Variants of a minibinder against an SRPBCC family protein

The target is an SRPBCC family protein, with the sequence: MEWTGQRYADLPSVAVETYIDAPVDRVWALVSDIRLMAELSAELVAVEWLDGATGPAVGNRFAGHSKHAALGDWQTTSYVVECEPERRFAWAVQDRDNPTATWRFSLRSEGAGTVLEQWVRMGPGRSGLSIAIEQMPEKEQKIVFVRLREFETGMTGNLAAIKARAESRADTVAQSAAEPRNARDLDPTDPAGDH

The starting binder has the sequence: MNKLDKLFIEGLKEYYEDLGENLSEEELIEKYEDLKKEYRENGKLPPSSLQRKVVAKMKKEFGLDDFMANFPTIVNFLFKD

A model of the two together, with the target as the first chain:
Amino acid sequence: MEWTGQRYADLPSVAVETYIDAPVDRVWALVSDIRLMAELSAELVAVEWLDGATGPAVGNRFAGHSKHAALGDWQTTSYVVECEPERRFAWAVQDRDNPTATWRFSLRSEGAGTVLEQWVRMGPGRSGLSIAIEQMPEKEQKIVFVRLREFETGMTGNLAAIKARAESRADTVAQSAAEPRNARDLDPTDPAGDH
Amino acid sequence: MNKLDKLFIEGLKEYYEDLGENLSEEELIEKYEDLKKEYRENGKLPPSSLQRKVVAKMKKEFGLDDFMANFPTIVNFLFKD
């Protein structure tokens, strides 16, 4: 990632993409299943739909439950803001209209395979990161840049794990294992020395 | 000293109180500078129990649940130049 000098108010974002040698409906089934997030993260131990929802649809909410040996337990709530089957799945973190982050998977068919993109945007809502910026305003551009690089690295690992899963044969437990190594190294919720 | 520094100092006070020590403000500031030095020189994170106290204080002070997700990034910038 190259330095761009972005500030929090610029709504900074980063995207990564990969080609997956699998049909778009198979890739969609993976990325639209919110339980995938728990399989990619060392800390996220459960993800569930809220309010009687059973799957992705605009306006549905889901909760993530995380544990960390050093930091303890926490919960996030996310709101589905885009859901176009085999095309887009996006969610807003903590607040639907003023989220702390917005995440998106985008899919398109390419030949017999799929181009999968993951994208994240910071803010505009108030977050632990924006408070750090308020307390250290001279470091704002560097804080934004480092956080975007952390997101880029994490999404690169996520896409590699999704690609491997989408391209593998449906086999028993060993091939469906939930913990890809790269996702743990790049999970921004893991402060312990996994770096 | 910004508000995040102050919350760390408050967390240190409680951390040492749990160990049976009542440190002065000057002693707590020195302990805090030692933590930053260990991080910068050796990559050593604060003790887990101190980290939990500080995160809880930040969450209460700012009314946000997402400090845990950002805490490693916050510590990195707070402790480094």
């Amino acid at each position: 990632m190259e330095w761009t000098g972005q500030r929090y108010a610029d709504l900074p974002s980063v995207a990564v993409e990969t080609y997956i040698d699998a049909p778009v409906d198979r890739v969609w089934a993976l990325v639209s299943d919110i339980r995938l997030m728990a399989e990619l993260s060392a800390e996220l131990v459960a993800v569930e739909w809220l309010d009687g929802a059973t799957g992705p649809a605009v306006g549905n909410r889901f909760a993530g439950h995380s544990k960390h040996a050093a930091l303890g337990d926490w919960q996030t709530t996310s709101y589905v803001v885009e859901c176009e089957p085999e095309r887009r799945f996006a969610w807003a973190v903590q607040d639907r209209d003023n989220p702390t982050a917005t995440w998106r998977f985008s899919l398109r068919s390419e030949g017999a395979g799929t181009v999968l993109e993951q994208w994240v945007r910071m803010g505009p809502g108030r977050s632990g990161l924006s408070i750090a910026i308020e307390q250290m305003p001279e470091k704002e551009q560097k804080i934004v840049f480092v956080r975007l690089r952390e997101f880029e690295t994490g999404m690169t690992g996520n896409l590699a794990a999704i690609k491997a899963r989408a391209e593998s044969r449906a086999d028993t437990v060993a091939q469906s294992a939930a913990e890809p190594r790269n996702a743990r190294d790049l999970d921004p919720t893991d402060p312990a020395g996994d770096h | 000293m910004n508000k995040l520094d102050k919350l760390f100092i408050e967390g240190l006070k409680e951390y040492y109180e749990d160990l049976g020590e009542n440190l002065s403000e000057e002693e707590l500031i020195e302990k805090y500078e030692d933590l930053k030095k260990e991080y910068r020189e050796n990559g050593k994170l604060p003790p887990s129990s101190l980290q939990r106290k500080v995160v809880a204080k930040m969450k209460k002070e700012f009314g946000l649940d997402d400090f845990m997700a950002n805490f490693p990034t916050i510590v990195n910038f707070l402790f480094k130049d």

All structures and binding outcomes below are predicted by a computer model, and none is measured.

Trial 1 introduces L4F+F62L+F77S into the starting design, the initial reference, and predicted binding is weaker. Binder Phe4 adds packing against target Ile131, but Leu62 lacks the former backbone hydrogen bond to target Arg126. In helix 4, Ser77 still meets target Met136 and Ile143 but gives up packing on Lys139, Lys142 and Val146. A polar hydroxyl may suit this largely hydrophobic patch poorly, although the three effects cannot be separated. The reference stands.

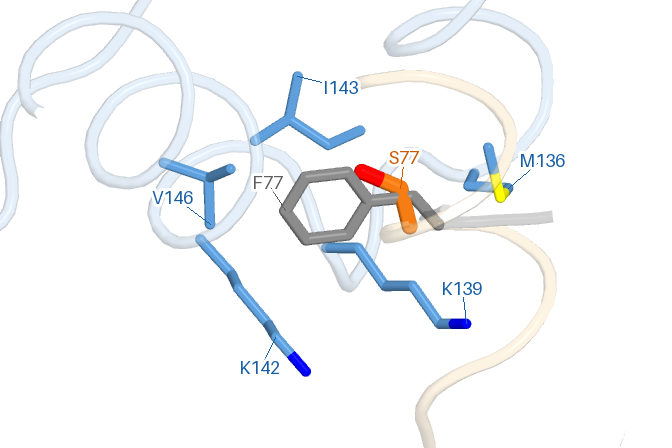
F77S is shown with the old side chain in gray, the new one in orange, and target Met136, Lys139, Lys142, Ile143 and Val146 in blue. These views use one predicted model apiece and draw its polar contacts as dashes; the text counts only contacts that most of the models share.

Trial 2, D65S, leaves computed binding about the same. Asp65, in the binder loop before helix 4, only grazes target Gln75 and Gln94, whereas serine forms a hydrogen bond to Gln94. The backbone bond from binder Phe62 to target Arg126 disappears, which may offset the gain. The mutation is not kept.

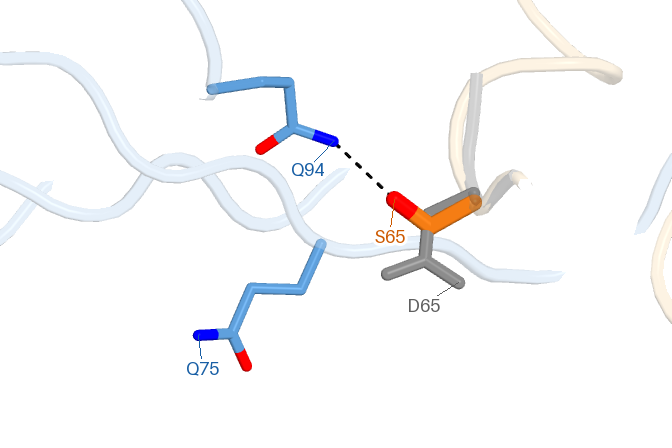
D65S is shown near target Gln75 and Gln94.

In trial 3, L45I makes no appreciable difference to predicted binding. The binder's loop residue Leu45 has only a marginal contact with target Pro191, and isoleucine has no consistent partner. Exchanging similar side chains at so peripheral a site probably matters little, and the reference retains leucine.

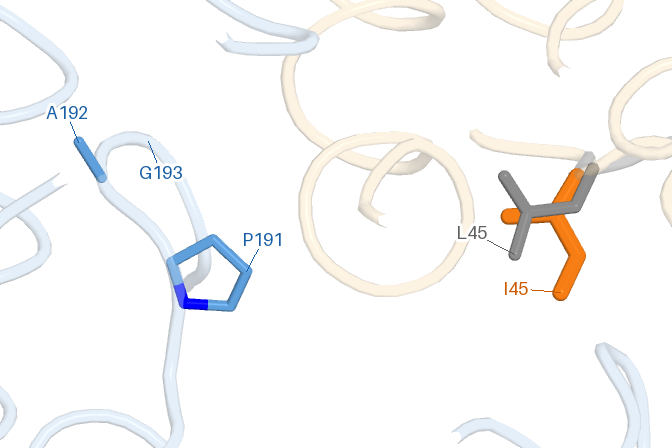
L45I is shown with target Pro191, Ala192 and Gly193.

Trial 4 tests D66T, which is predicted to be tolerated. Binder Asp66 rests against target Ser127 and hydrogen-bonds to the backbone of Gly128, while threonine at this loop position lies against target Gln94 instead. Binder Asn70 also trades its bond to target Arg147 for packing on Gly128. The two arrangements appear comparable, and the reference is unchanged.

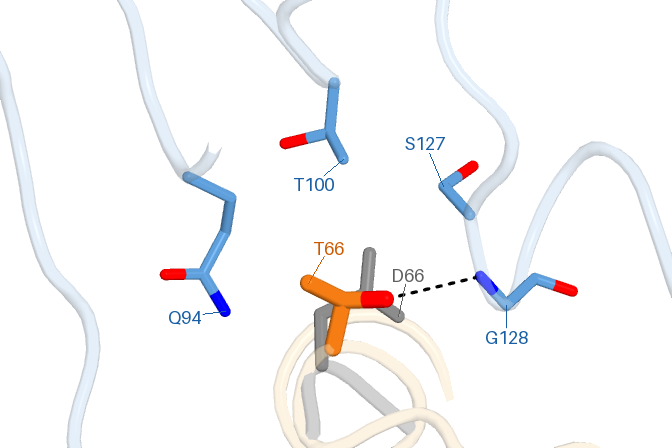
D66T is shown among target Gln94, Thr100, Ser127 and Gly128.

With K3Q in trial 5, computed binding holds level. This position in binder helix 1 bonds to target Gln135 through its backbone both before and after the mutation, which may explain why the positive charge is dispensable. Lys3 stays in the reference.

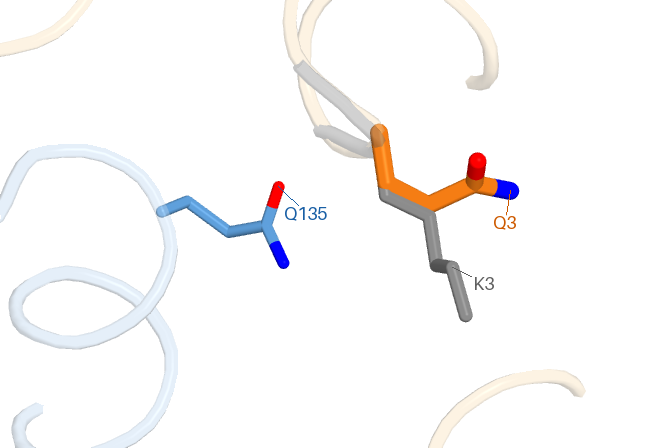
K3Q is shown beside target Gln135.

Trial 6 combines L4F+L64V+I74V, and the variant is about as likely to bind as the reference, by the model. Binder Phe4 extends its packing from target Ala132 and Gln135 to Ile131 and Met136. The shorter Val64 keeps target Ile131 but loses Arg126 and Ser127, and position 74 remains in only light contact. Elsewhere some packing is added, while hydrogen bonds to target Ala69, Arg147 and Glu150 are lost. Gains and losses may cancel, and none of the mutations is adopted.

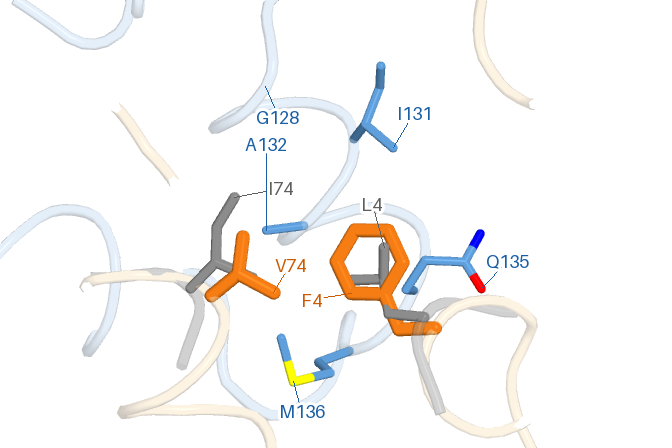
L4F+I74V is shown with target Gly128, Ile131, Ala132, Gln135 and Met136.

Trial 7 applies Q51M+D65R+F71Y, and computed binding goes down sharply. The mutated residues change their contacts little: Met51 in helix 3 settles against target Ala70, Arg65 only brushes target Gln94, and Tyr71 in helix 4 stays on target Leu71. However, binder Asp66 loses its hold on target Ser127 and Gly128, and binder Leu4 separates from target Ala132. The charge reversal may disturb the loop, or the tyrosine hydroxyl may sit badly beside a leucine, but neither cause is isolated. The variant is discarded.

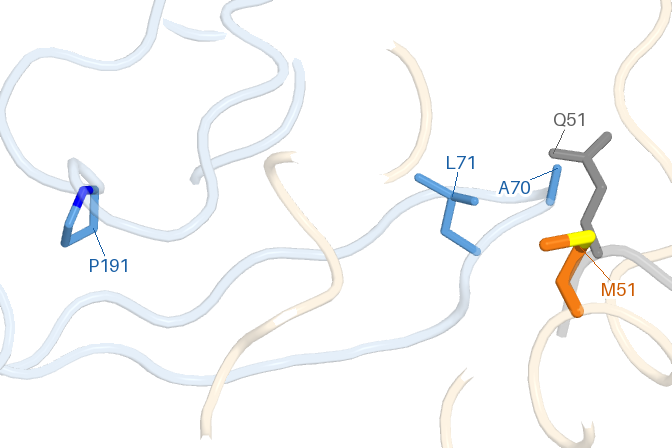
Q51M is shown with target Ala70, Leu71 and Pro191.

In trial 8, T73N is predicted to be advantageous. Threonine and asparagine at this helix 4 position both hydrogen-bond to target Glu150. Nearby, binder Met68 and Asn70 gain packing on target Gly72 and Gly128, respectively, while Asn70 loses its bond to target Arg147 and binder Phe77 its packing on target Lys139. These mixed shifts do not clearly explain the improvement. The Asn73 variant becomes the reference.

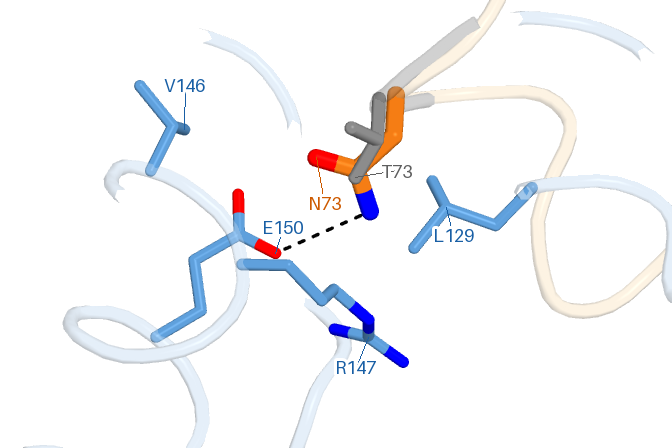
T73N is shown among target Leu129, Val146, Arg147 and Glu150.

Trial 9, L64Y, gives weaker predicted binding. Binder Leu64 fits against target Arg126, Ser127 and Ile131 from the loop before helix 4, and tyrosine keeps only the latter two. Binder Met68 also loses contact with target Gly72 and Asp73. Since valine is tolerated within trial 6, the site may accommodate an aliphatic side chain more readily than a large, polar-tipped ring. Leu64 is retained.

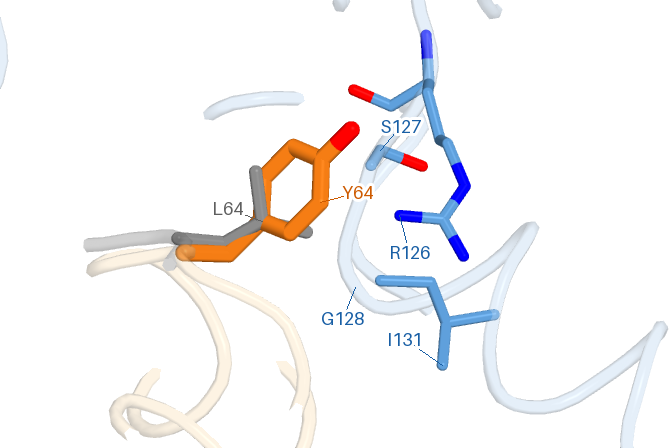
L64Y is shown against target Arg126, Ser127, Gly128 and Ile131.

Trial 10 introduces M68A+A69Y+K80T, and computed binding goes up. In helix 4, Ala68 keeps target Trp74 but gives up methionine's contacts with Leu71, Gly72 and Asp73. Binder Ala69 meets only Trp74, whereas Tyr69 also lies against target Asp190 and Pro191 and hydrogen-bonds to the backbones of Asp190 and Ala192. Near the binder's C terminus, Thr80 preserves a backbone bond to target Lys139, and Asp81 adds one to target Lys142. The reach of tyrosine, with a ring for packing and a hydroxyl for bonding, is one plausible contribution, but the credit belongs to the set. All three mutations enter the reference.

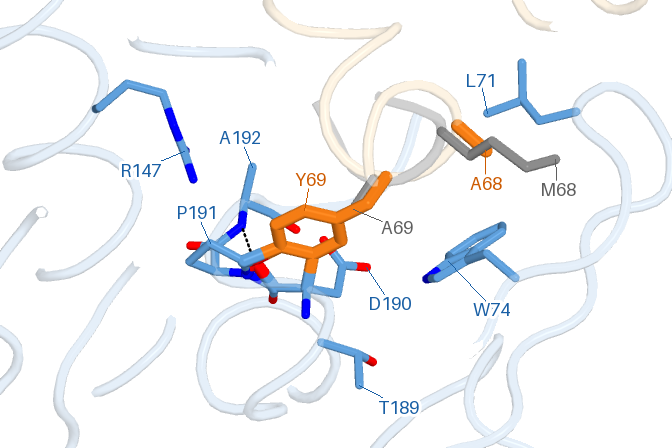
M68A+A69Y is shown with target residues including Leu71, Trp74, Asp190, Pro191 and Ala192.

In trial 11, Q51F+A68F+P72Y makes the design less likely to bind, by the model. Binder Phe68 adds target Leu71 to its contact with Trp74, and Tyr72 adds target His68 to proline's contact with Leu71. Phe51, however, scarcely meets that leucine, on which Gln51 rests, and binder Leu4 and Arg52 lose packing on target Ala132 and Ala70, respectively. Three new rings around one leucine may crowd the interface. The set is dropped.

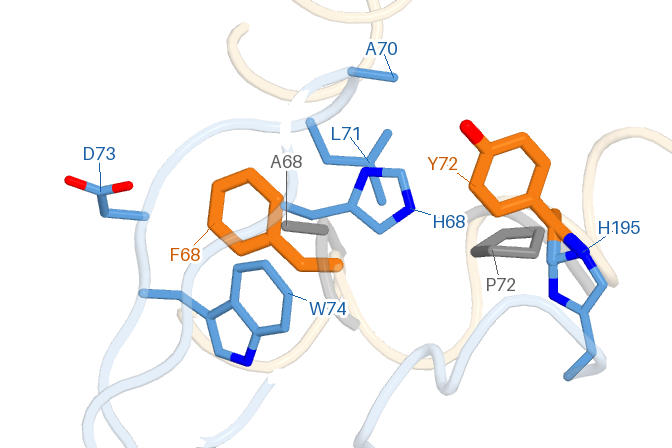
A68F+P72Y is shown with target residues including His68, Ala70, Leu71 and Trp74.

Trial 12 tests the reversion N73T, and predicted binding is essentially unchanged. In the present reference, binder Asn73 only skims target Arg147 and Glu150. Threonine bonds to Arg147, as does binder Asn70, while the bond from binder Asp81 to target Lys142 is lost. The advantage of asparagine in trial 8 therefore seems to depend on the surrounding sequence. The reference keeps Asn73.

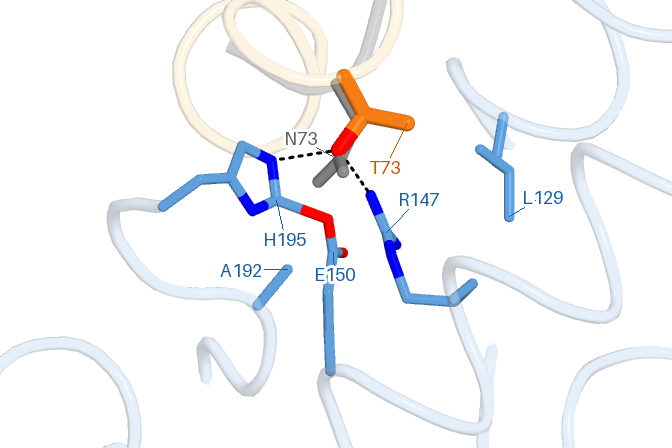
N73T is shown with target residues including Leu129, Arg147 and Glu150.

Trial 13 makes P72Y alone, which is predicted to be tolerated. Tyrosine in helix 4 again spans target His68 and Leu71, but binder Tyr69 loses its packing on target Trp74, possibly an even exchange. This suggests that the decline in trial 11 involves one or both phenylalanines, perhaps in combination with Tyr72. Pro72 remains.

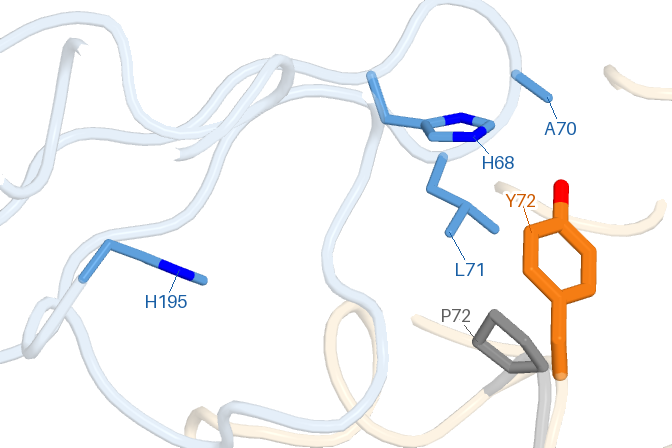
P72Y is shown near target His68, Ala70, Leu71 and His195.

With F77I in trial 14, computed binding goes down. Binder Phe77 covers target Met136, Ile143 and Val146, while isoleucine keeps the first two and the backbone bond to target Lys139. The missing contact need not be the cause, because isoleucine branches close to the backbone and may fit awkwardly where helix 4 meets the target. The mutation is rejected.

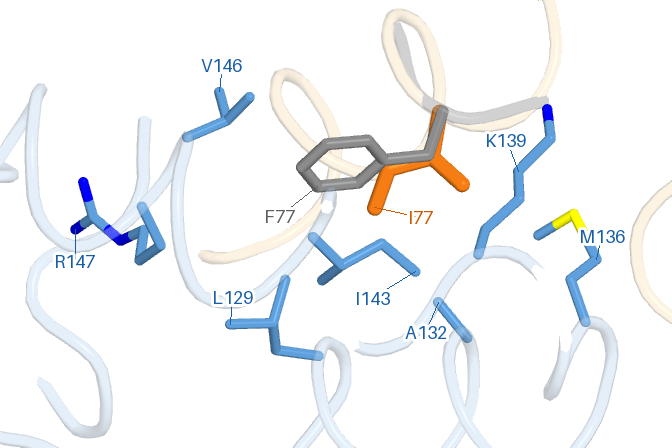
F77I is shown with target residues including Met136, Lys139, Ile143 and Val146.

Trial 15 combines N2Q+A68I+Y69K and is predicted to be severely damaging. Binder Lys69 touches target Trp74 and His195 but lacks tyrosine's packing and hydrogen bonds along Asp190 to Ala192. Binder Ile68 gains target Leu71, while Gln2 largely withdraws from target Gln135. The backbone bonds from binder Lys3 to Gln135 and from binder Phe62 to target Arg126 also vanish. The result fits a role for Tyr69, though the loosened N terminus could matter too. The reference is unchanged.

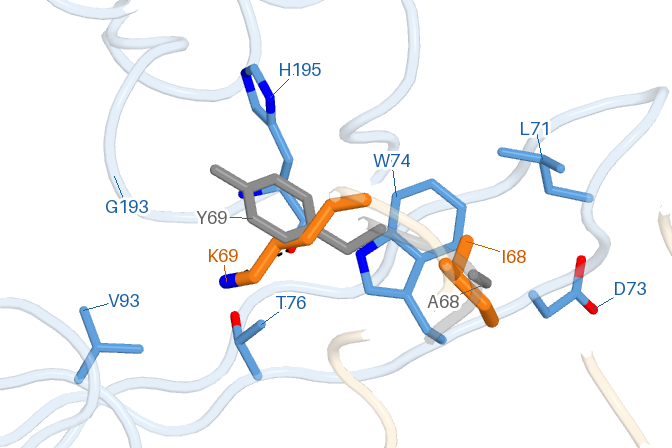
A68I+Y69K is shown with target residues including Leu71, Asp73, Trp74 and His195.

Trial 16, F77A, yields stronger predicted binding. Like isoleucine, alanine loses target Val146 while keeping Met136, Ile143 and the backbone bond to Lys139, so the Val146 contact cannot explain both outcomes. Here, binder Asn70 and Asn73 also gain packing on target Leu129, and binder Ile74 on target Gly128. A small, nonpolar residue with high helix propensity may let helix 4 seat more closely, a combination that neither isoleucine nor the serine of trial 1 offers. Ala77 is kept.

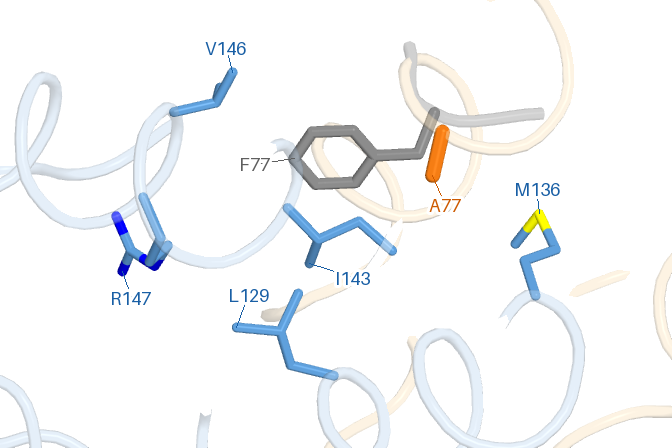
F77A is shown among target Leu129, Met136, Ile143, Val146 and Arg147.

The best design overall carries M68A+A69Y+T73N+F77A+K80T, and its predicted binding is far stronger than that of the starting design, with a confidently modelled interface. Its sequence is: MNKLDKLFIEGLKEYYEDLGENLSEEELIEKYEDLKKEYRENGKLPPSSLQRKVVAKMKKEFGLDDFAYNFPNIVNALFTD

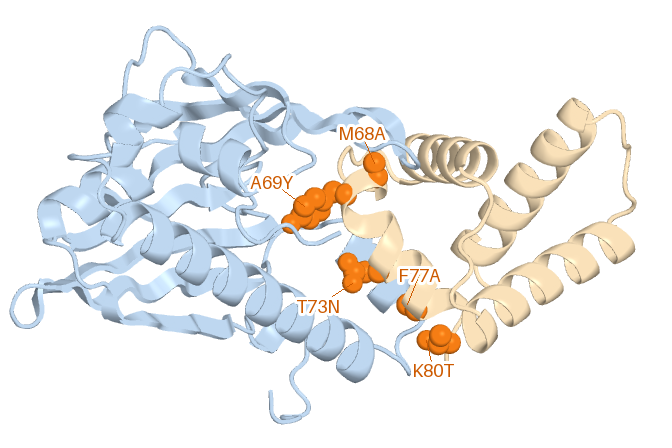
The final complex is shown with the target in pale blue, the binder in pale orange, and side chains that differ from the start as orange spheres.

Against this target, the predictions favor an interface carried by binder helix 4 and the loop before it. Alanine is preferred at position 77, facing target Met136 and Ile143. Tyrosine at 69 beside alanine at 68 is favored against target Trp74, with the caveat that both arrive together with Thr80. In the final model, Tyr69 also lies against target Asp190 and bonds to Arg147, while Thr80 bonds to target Lys139 and Lys142. Position 73 suits a small polar side chain near target Glu150, with asparagine matching or exceeding threonine.

Around this core, the favored designs retain hydrophobic side chains: binder Phe62, Leu64 and Phe67 on target Ile131, Phe71 on target Leu71, Leu78 on target Met136, and Leu4 on target Ala132 and Gln135. Binder positions 3, 45, 65, 66 and 72 accept the single substitutions tested without gain. The predictions disfavor tyrosine at 64 and isoleucine at 77. Less certainly, because the evidence comes from combined mutations, they also disfavor serine at 77, lysine at 69, arginine at 65 with tyrosine at 71, and several added aromatic rings around target Leu71.